A binder at this site on adenylate kinase from Chromohalobacter salexigens faced a mixed chemical problem: charged arginines, aliphatic side chains and glycine-rich loops with exposed backbone all lay close together. The binder was a nanobody, numbered here sequentially along its chain, as is the target. All structures and outcomes were computed rather than measured, with each mutation's effect inferred from a predicted complex.

Target sequence: MRLILLGAPGAGKGTQAQFICERFDIPQISTGDMLRAAVKEGSELGLKVKEIMNSGGLVSDDIIIALVKERIAQPDCANGFLFDGFPRTIPQADAMKEANVKLDHVLEVAVDDEEIVTRLAGRRVHPGSGRVYHVDYNPPKEEGKDDVTGEALIQRDDDREATVRNRLSVYHEQTEPLVQYYREWAQQDPQTAPAYHRVEGTGSVEAIRQQVLTALEG

Starting nanobody: QGQLVESGGGLVQPGGSLRLSCADAGDTLGDASHAWYRQAPGKERELVARINLLGDTNYADFVKGRFTISRDNAKSTLYLQMNSLKPEDTAMYYCARSGGYGSGEESYTYWGQGTRVTVSA

Structure prediction before any mutation:
Amino acid sequence: MRLILLGAPGAGKGTQAQFICERFDIPQISTGDMLRAAVKEGSELGLKVKEIMNSGGLVSDDIIIALVKERIAQPDCANGFLFDGFPRTIPQADAMKEANVKLDHVLEVAVDDEEIVTRLAGRRVHPGSGRVYHVDYNPPKEEGKDDVTGEALIQRDDDREATVRNRLSVYHEQTEPLVQYYREWAQQDPQTAPAYHRVEGTGSVEAIRQQVLTALEG
Amino acid sequence: QGQLVESGGGLVQPGGSLRLSCADAGDTLGDASHAWYRQAPGKERELVARINLLGDTNYADFVKGRFTISRDNAKSTLYLQMNSLKPEDTAMYYCARSGGYGSGEESYTYWGQGTRVTVSA
């Protein structure tokens, strides 16, 4: 099971990533964690990346793909892997394809922008406990107060509507083109492309999980 | 429409402190290099501090231990703690994020709109 996970911030990707990794016994790979691990191990490529970054240089896509290939060759990837946050650009996706990094699935967790705004902008947190409420979907018994302590609830700065809409704009400019890249590849050359799946990220966590299982196992 | 949003600027007396914040709308704060730059009127933009995706920090010589760059990945926020402020620190302060896996100025493809810091007697 070798897959890429795509979706906007607030779409519920992280919850589904944990579920998929546990279900299929595969690691979740972030490029930041991969680079840090390669540097810590002292691999030839990891040491080269450290030198380039400490000197203020730019790490090429070729070096990144080489590190990805080293990473997925590790024993914990024997059943596959899940990428989150890579590739980030069309050139990186092309480089993966050209290097024959095999993928079985691309999974998009899709949520309408307005639903994401509603989810995040309505979120309220009790700072001391971390308990989470929502003004519409999971309201506190008394407006603005934690059910257990009676203390005030806050809205996180990054949950403010303007901030959320800015994050969605970034997603549509930078990540959404990758959705089209993999969808078009699957349409044009289904024999070589990973299977493309779109699941609706609305509803309960369990309902979304069932859609994910149907896509990946069906 | 910027991906990065700075806040925390303002007017402060010499010797005072400010903490600048930069909300990074991207979900991969730990997968990028970040920096603070500043630009005083009539001067070129200059590096203040950077933190690369490995977590290594670098500071301009003029900082002399007065400023500290940090990240909080859970809040998707970059910080600059500015202590012992001087009139020479008066400038527009910008946060920046790399688009690739580099940490030099040429790798920073996303920039905020800036927040003004004024240090006056």

Each trial was made from the baseline, the best design up to that point, and compared with it.

In trial 1, the predicted binding call for Ser103Arg was a loss. In the binder's CDR3, Ser103 had hydrogen-bonded to the backbone of target Met53 and Gly57. With arginine, the nanobody could not be placed reliably, perhaps because a long cation suited this backbone-lined spot poorly.

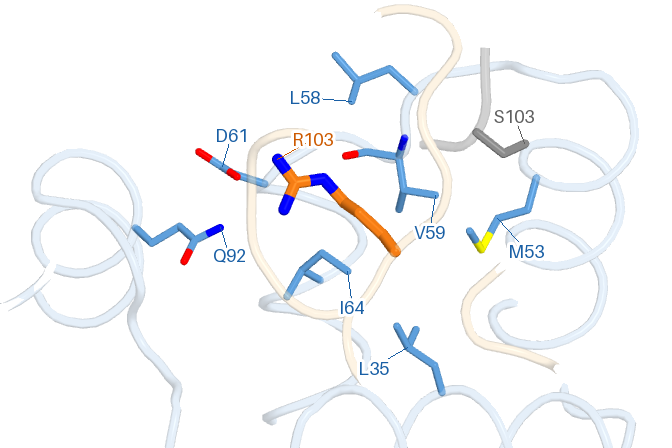
Ser103Arg is overlaid on the earlier pose, with the old side chain gray, the new one orange and target residues, including Met53, Leu58 and Val59, blue. Each close-up shows one of several predicted models, with close polar atoms joined by dashes; the description keeps to bonds found in a majority of the models.

For the Glu106Gly variant in trial 2, the modelled strength of binding shrank. Binder Glu106 had only grazed target Gly56 and Gly57, yet the variant's docking was uncertain. Such light contacts did not explain the loss, though glycine may have loosened CDR3.

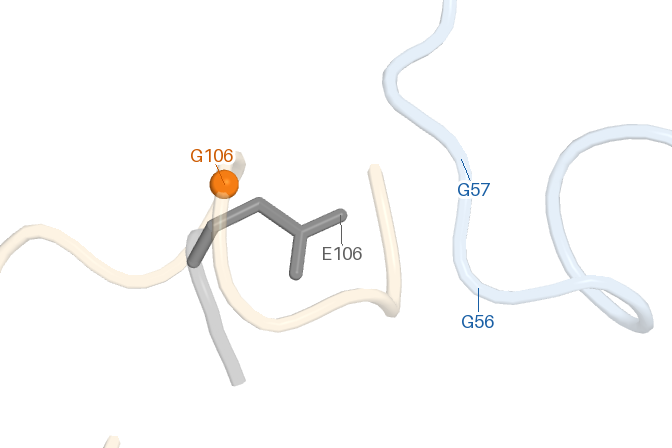
Glu106Gly is shown with target Gly56 and Gly57.

Once Ala32Tyr was in the sequence in trial 3, predicted affinity was higher. In CDR1, alanine had scarcely reached target Arg88, whereas tyrosine packed against it, plausibly because an aromatic ring offers arginine a broad surface. Binder Gln3 also gained a hydrogen bond to target Gln174, and binder Ala25 met target Val170. This became the baseline.

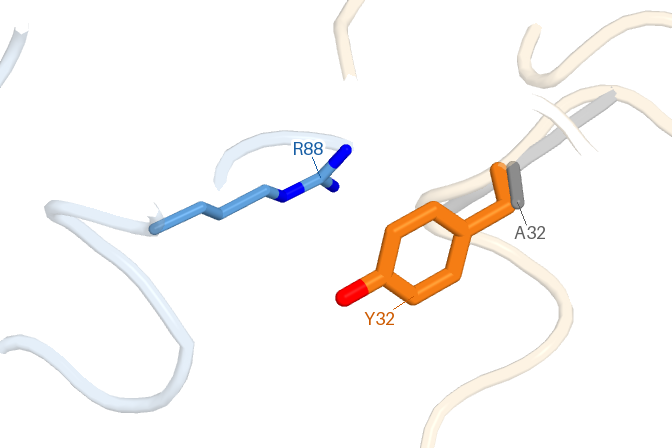
Ala32Tyr is shown with target Arg88.

In trial 4, the computed call for Gly26Leu + Tyr101Leu + Ser107Leu + Tyr110Phe was a loss. Binder Leu101 still lay against target Leu35 and Ile64 and kept the backbone bond to Val59, but lacked tyrosine's hydrogen bonds to Thr31 and Arg88. Binder positions 26 and 110 also lost their bonds to target Arg167 and Gln174, respectively. These polar losses probably outweighed additions such as binder Leu107 resting on target Gly57, although no mutation was isolated.

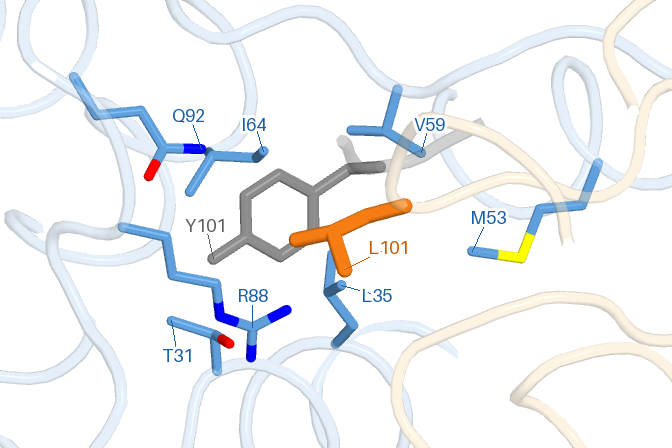
Tyr101Leu is shown with target residues including Thr31, Leu35, Ile64 and Arg88.

For Thr28Asn + His34Tyr + Ser98Phe + Ser103Phe in trial 5, the predicted strength of binding grew. Binder Phe103 traded serine's hydrogen bond to target Met53 for packing against Gly56, keeping the backbone bond to Gly57. Binder Phe98 brushed target Arg88, binder Asn28 brushed target Gln28 and Asp84, and position 34 still had no lasting contact. The nanobody also shifted: its Asn52 now bonded to the backbone of target Met53, while its Ala25 left target Arg167. Credit could not be divided, and all four mutations entered the baseline.

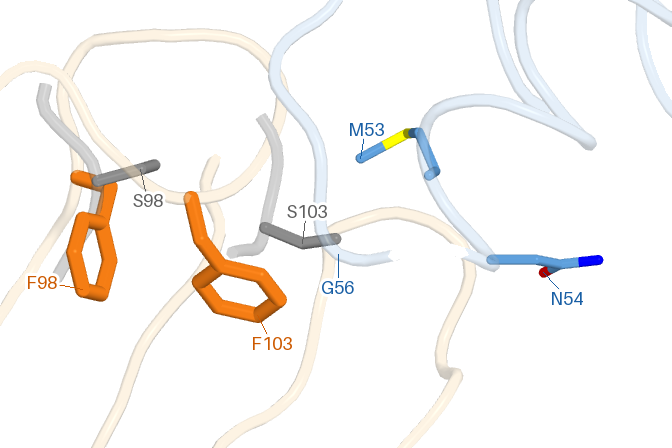
Ser103Phe and Ser98Phe are shown with target Met53, Asn54 and Gly56.

With Gly26Lys + Asp31Ile + Phe103Tyr + Tyr108Val in place in trial 6, expected affinity was much lower, and no dependable complex emerged. In CDR1, Asp31 had hydrogen-bonded to target Ser30 and the Gly32 backbone, which an isoleucine side chain cannot do. That was one plausible cause, but the binder rings at 103 and 108, previously against target Gly56 and Thr89, had changed too.

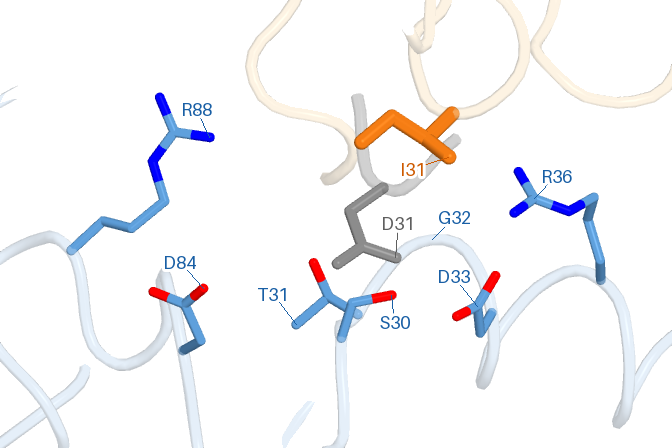
Asp31Ile is shown with target residues including Ser30, Thr31, Gly32 and Arg88.

In trial 7, the modelled binding call for Asp27Val + Leu29Phe + Glu105Asp + Ser107Ala was a gain. Binder Asp27 had sat near target Asp84, so a neutral valine may have relieved repulsion. None of the new residues held a steady contact, apart from Asp105 skimming target Leu58 as glutamate had. Elsewhere, binder Asp31 gained a hydrogen bond to target Thr31, binder Asp56 settled against target Asn54, and binder Arg71 was no longer close to the like charge of target Arg36. The benefit seemed indirect, and the whole set was carried forward.

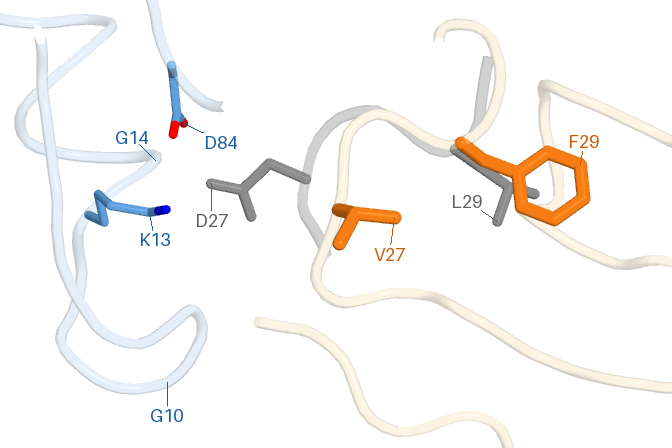
Asp27Val and Leu29Phe are shown with target Gly10, Lys13, Gly14 and Asp84.

For Asp31Leu + Gly99Trp + Phe103His + Tyr110Thr in trial 8, computed binding strength shrank sharply, and the nanobody's placement became unreliable. Leucine removed the binder carboxylate that had engaged target Ser30, Thr31 and Gly32. Tryptophan added bulk where the backbone of binder Gly99 had bonded to target Arg88 and Gln92. Either could have been costly, as could replacing the rings that had met target Gly56 and Gln174.

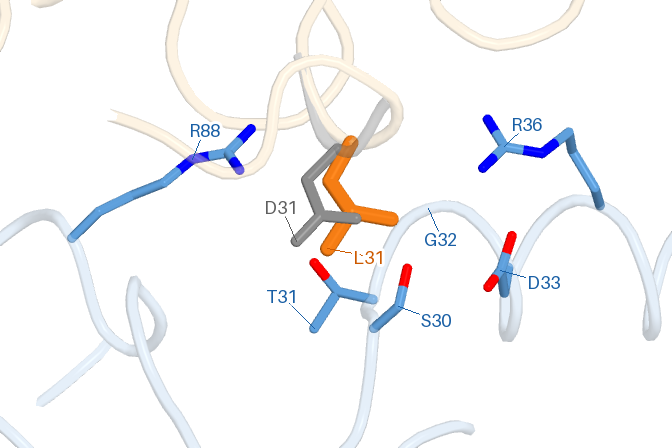
Asp31Leu is overlaid on the earlier pose near target Ser30, Thr31, Gly32 and Arg88.

Once Asn28Tyr + Asn58His + Tyr101Arg + Gly102Ala was introduced in trial 9, predicted affinity was far lower, with no trustworthy arrangement of the chains. Binder Tyr101 had nestled among target Thr31, Leu35, Val59, Ile64, Phe86 and Arg88, while the other three positions had made little or no contact. A cation in that largely nonpolar pocket, beside a target arginine, was a likely but unisolated cause.

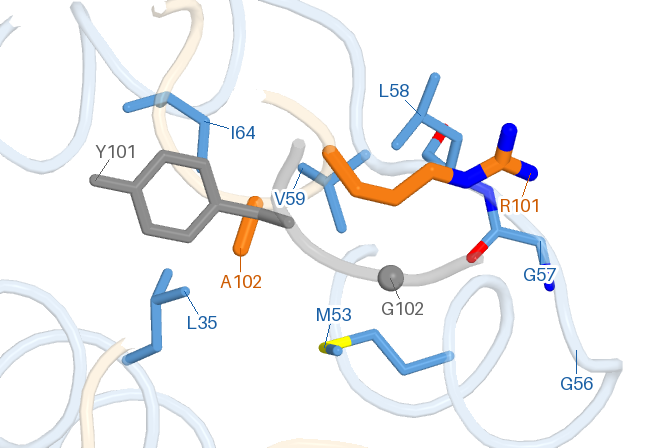
Tyr101Arg and Gly102Ala are overlaid on the earlier pose near target Leu35, Met53, Val59 and Ile64.

In trial 10, the predicted call for Asn52Asp + Leu53Phe + Arg97Ser + Gly99Leu was a large loss. In CDR2, Asp52 still touched target Met53 but lost the bond to its backbone, consistent with aspartate lacking asparagine's donor group. Binder Phe53 kept the packing against target Leu35 and Met53 without the backbone bond to Arg36. Binder Leu99 lost the bond to target Gln92, and binder Ser97 had no stable partner. The nanobody moved, and its Asp31 exchanged bonds to target Ser30 and Thr31 for a salt bridge with Arg36, which apparently did not compensate.

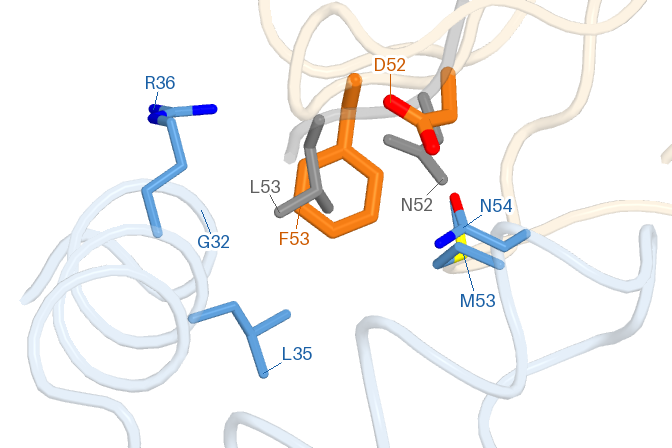
Leu53Phe and Asn52Asp are shown with target residues including Leu35, Arg36 and Met53.

For the Tyr32Ala reversion in trial 11, the expected strength of binding shrank. Packing against target Arg88 dwindled to a glancing touch. This mirrored trial 3 and indicated that the ring still contributed in the altered baseline.

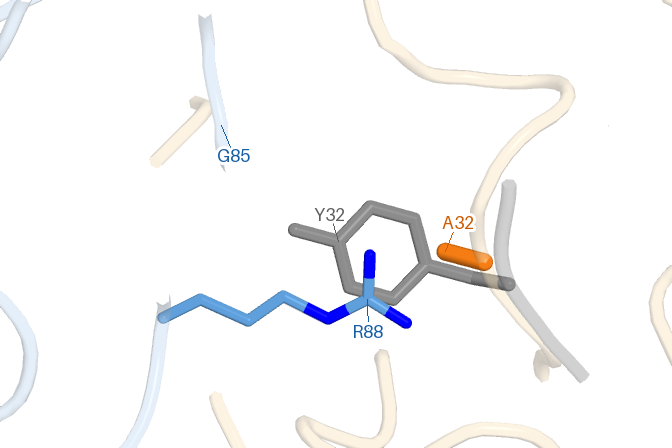
Tyr32Ala is shown with target Gly85 and Arg88.

Once Phe98Arg was in the sequence in trial 12, modelled affinity was much lower. Both side chains only brushed target Arg88, so direct contact did not explain the drop. Elsewhere, binder Asn52 and Gly99 lost their bonds to target Met53 and Gln92, and binder Asp56 left target Asn54. Phenylalanine may have supported the shape of CDR3, or the added charge may have been unwelcome near target Arg88.

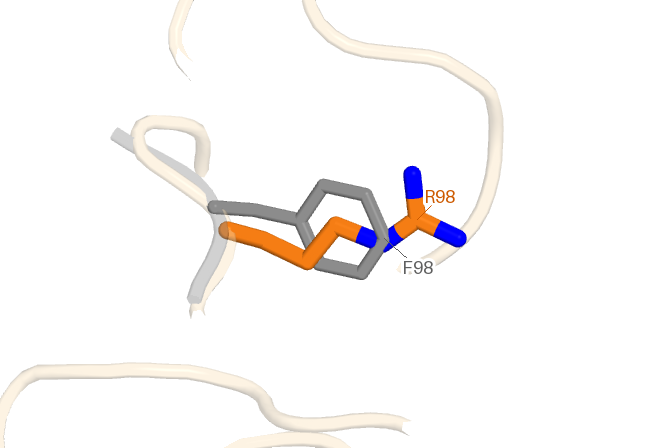
Phe98Arg is shown with no target residue near enough to draw.

In trial 13, the computed binding call for Phe29Leu + Tyr32Ala + Leu53Phe + Asn58Asp was a heavy loss, and the binding geometry was unresolved. Removing binder Tyr32 from target Arg88 had cost less on its own, so the other mutations probably added harm. Binder Leu53, which had lain against target Leu35 and Met53, was the most engaged of those positions, but Leu53Phe was not tested alone.

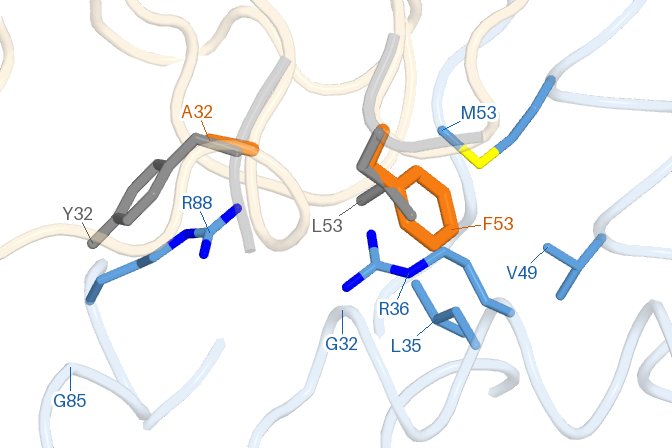
Leu53Phe and Tyr32Ala are overlaid on the earlier pose near target Leu35, Arg36, Met53 and Arg88.

For Tyr34Met + Phe98Tyr + Gly99Ser + Tyr108Pro in trial 14, predicted binding strength shrank greatly. Binder Ser99 kept the backbone bond to target Arg88 but lost that to Gln92, and binder Pro108 gave up tyrosine's packing against target Thr89 and Pro91. Binder Met34 and Tyr98 made no persistent contact. A new backbone bond between binder Gly104 and target Gly56 seemingly could not offset these changes.

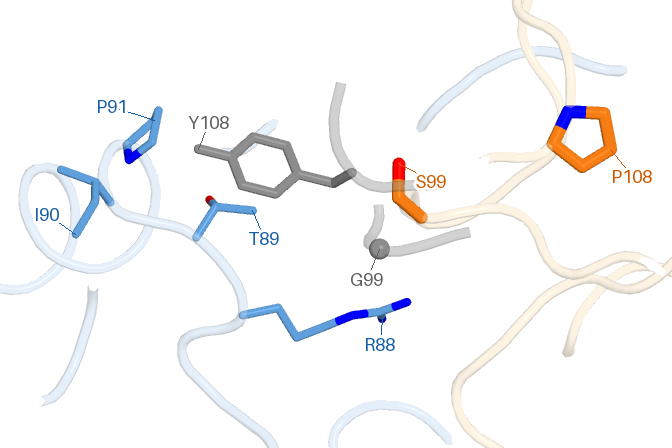
Gly99Ser and Tyr108Pro are shown with target Arg88, Thr89, Ile90 and Pro91.

With Asp31His in place in trial 15, expected affinity was far lower, and the complex could not be modelled with confidence. This mutation isolated the binder position that had bonded to target Ser30, Thr31 and Gly32. A compact carboxylate probably suited those hydroxyl and backbone groups better than an imidazole, a reading that also fitted the losses in the sets containing Asp31Ile and Asp31Leu.

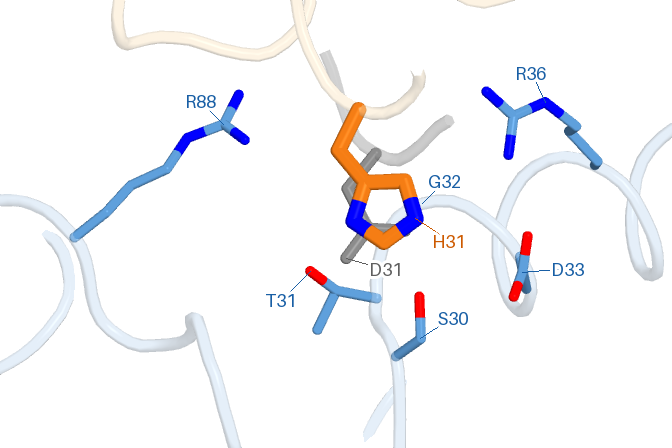
Asp31His is shown with target residues including Ser30, Thr31, Gly32 and Arg88.

The best design was the baseline from trial 7, which combined the mutations of trials 3, 5 and 7. It had a confidently modelled interface and was predicted to bind far better than the start.

Final nanobody: QGQLVESGGGLVQPGGSLRLSCADAGVNFGDYSYAWYRQAPGKERELVARINLLGDTNYADFVKGRFTISRDNAKSTLYLQMNSLKPEDTAMYYCARFGGYGFGDEAYTYWGQGTRVTVSA

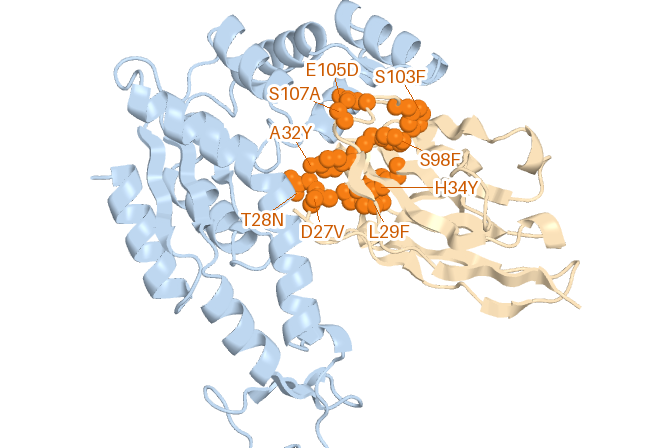
The final complex is shown with the target pale blue, the binder pale orange and side chains that differ from the start as orange spheres.

Overall, the predictions favored a binder with aspartate at 31 to bond to target Ser30 through Gly32, tyrosine at 32 to cover target Arg88, and phenylalanine over arginine at 98. Single mutations supported each of these. Grouped trials suggested keeping binder Tyr101, whose ring filled the nonpolar pocket while its hydroxyl reached target Thr31, and binder Gly99, whose backbone met target Arg88 and Gln92. They also pointed to a hydrogen-bond donor at 52 and leucine at 53 against target Met53, with aromatic side chains at 103, 108 and 110 against target Gly56, Thr89 and Gln174, respectively. The predictions disfavored arginine at binder 98 or 103 and glycine at 106, and, less certainly, a cation at 101, any side chain at 99 and an acid at 27 near target Asp84.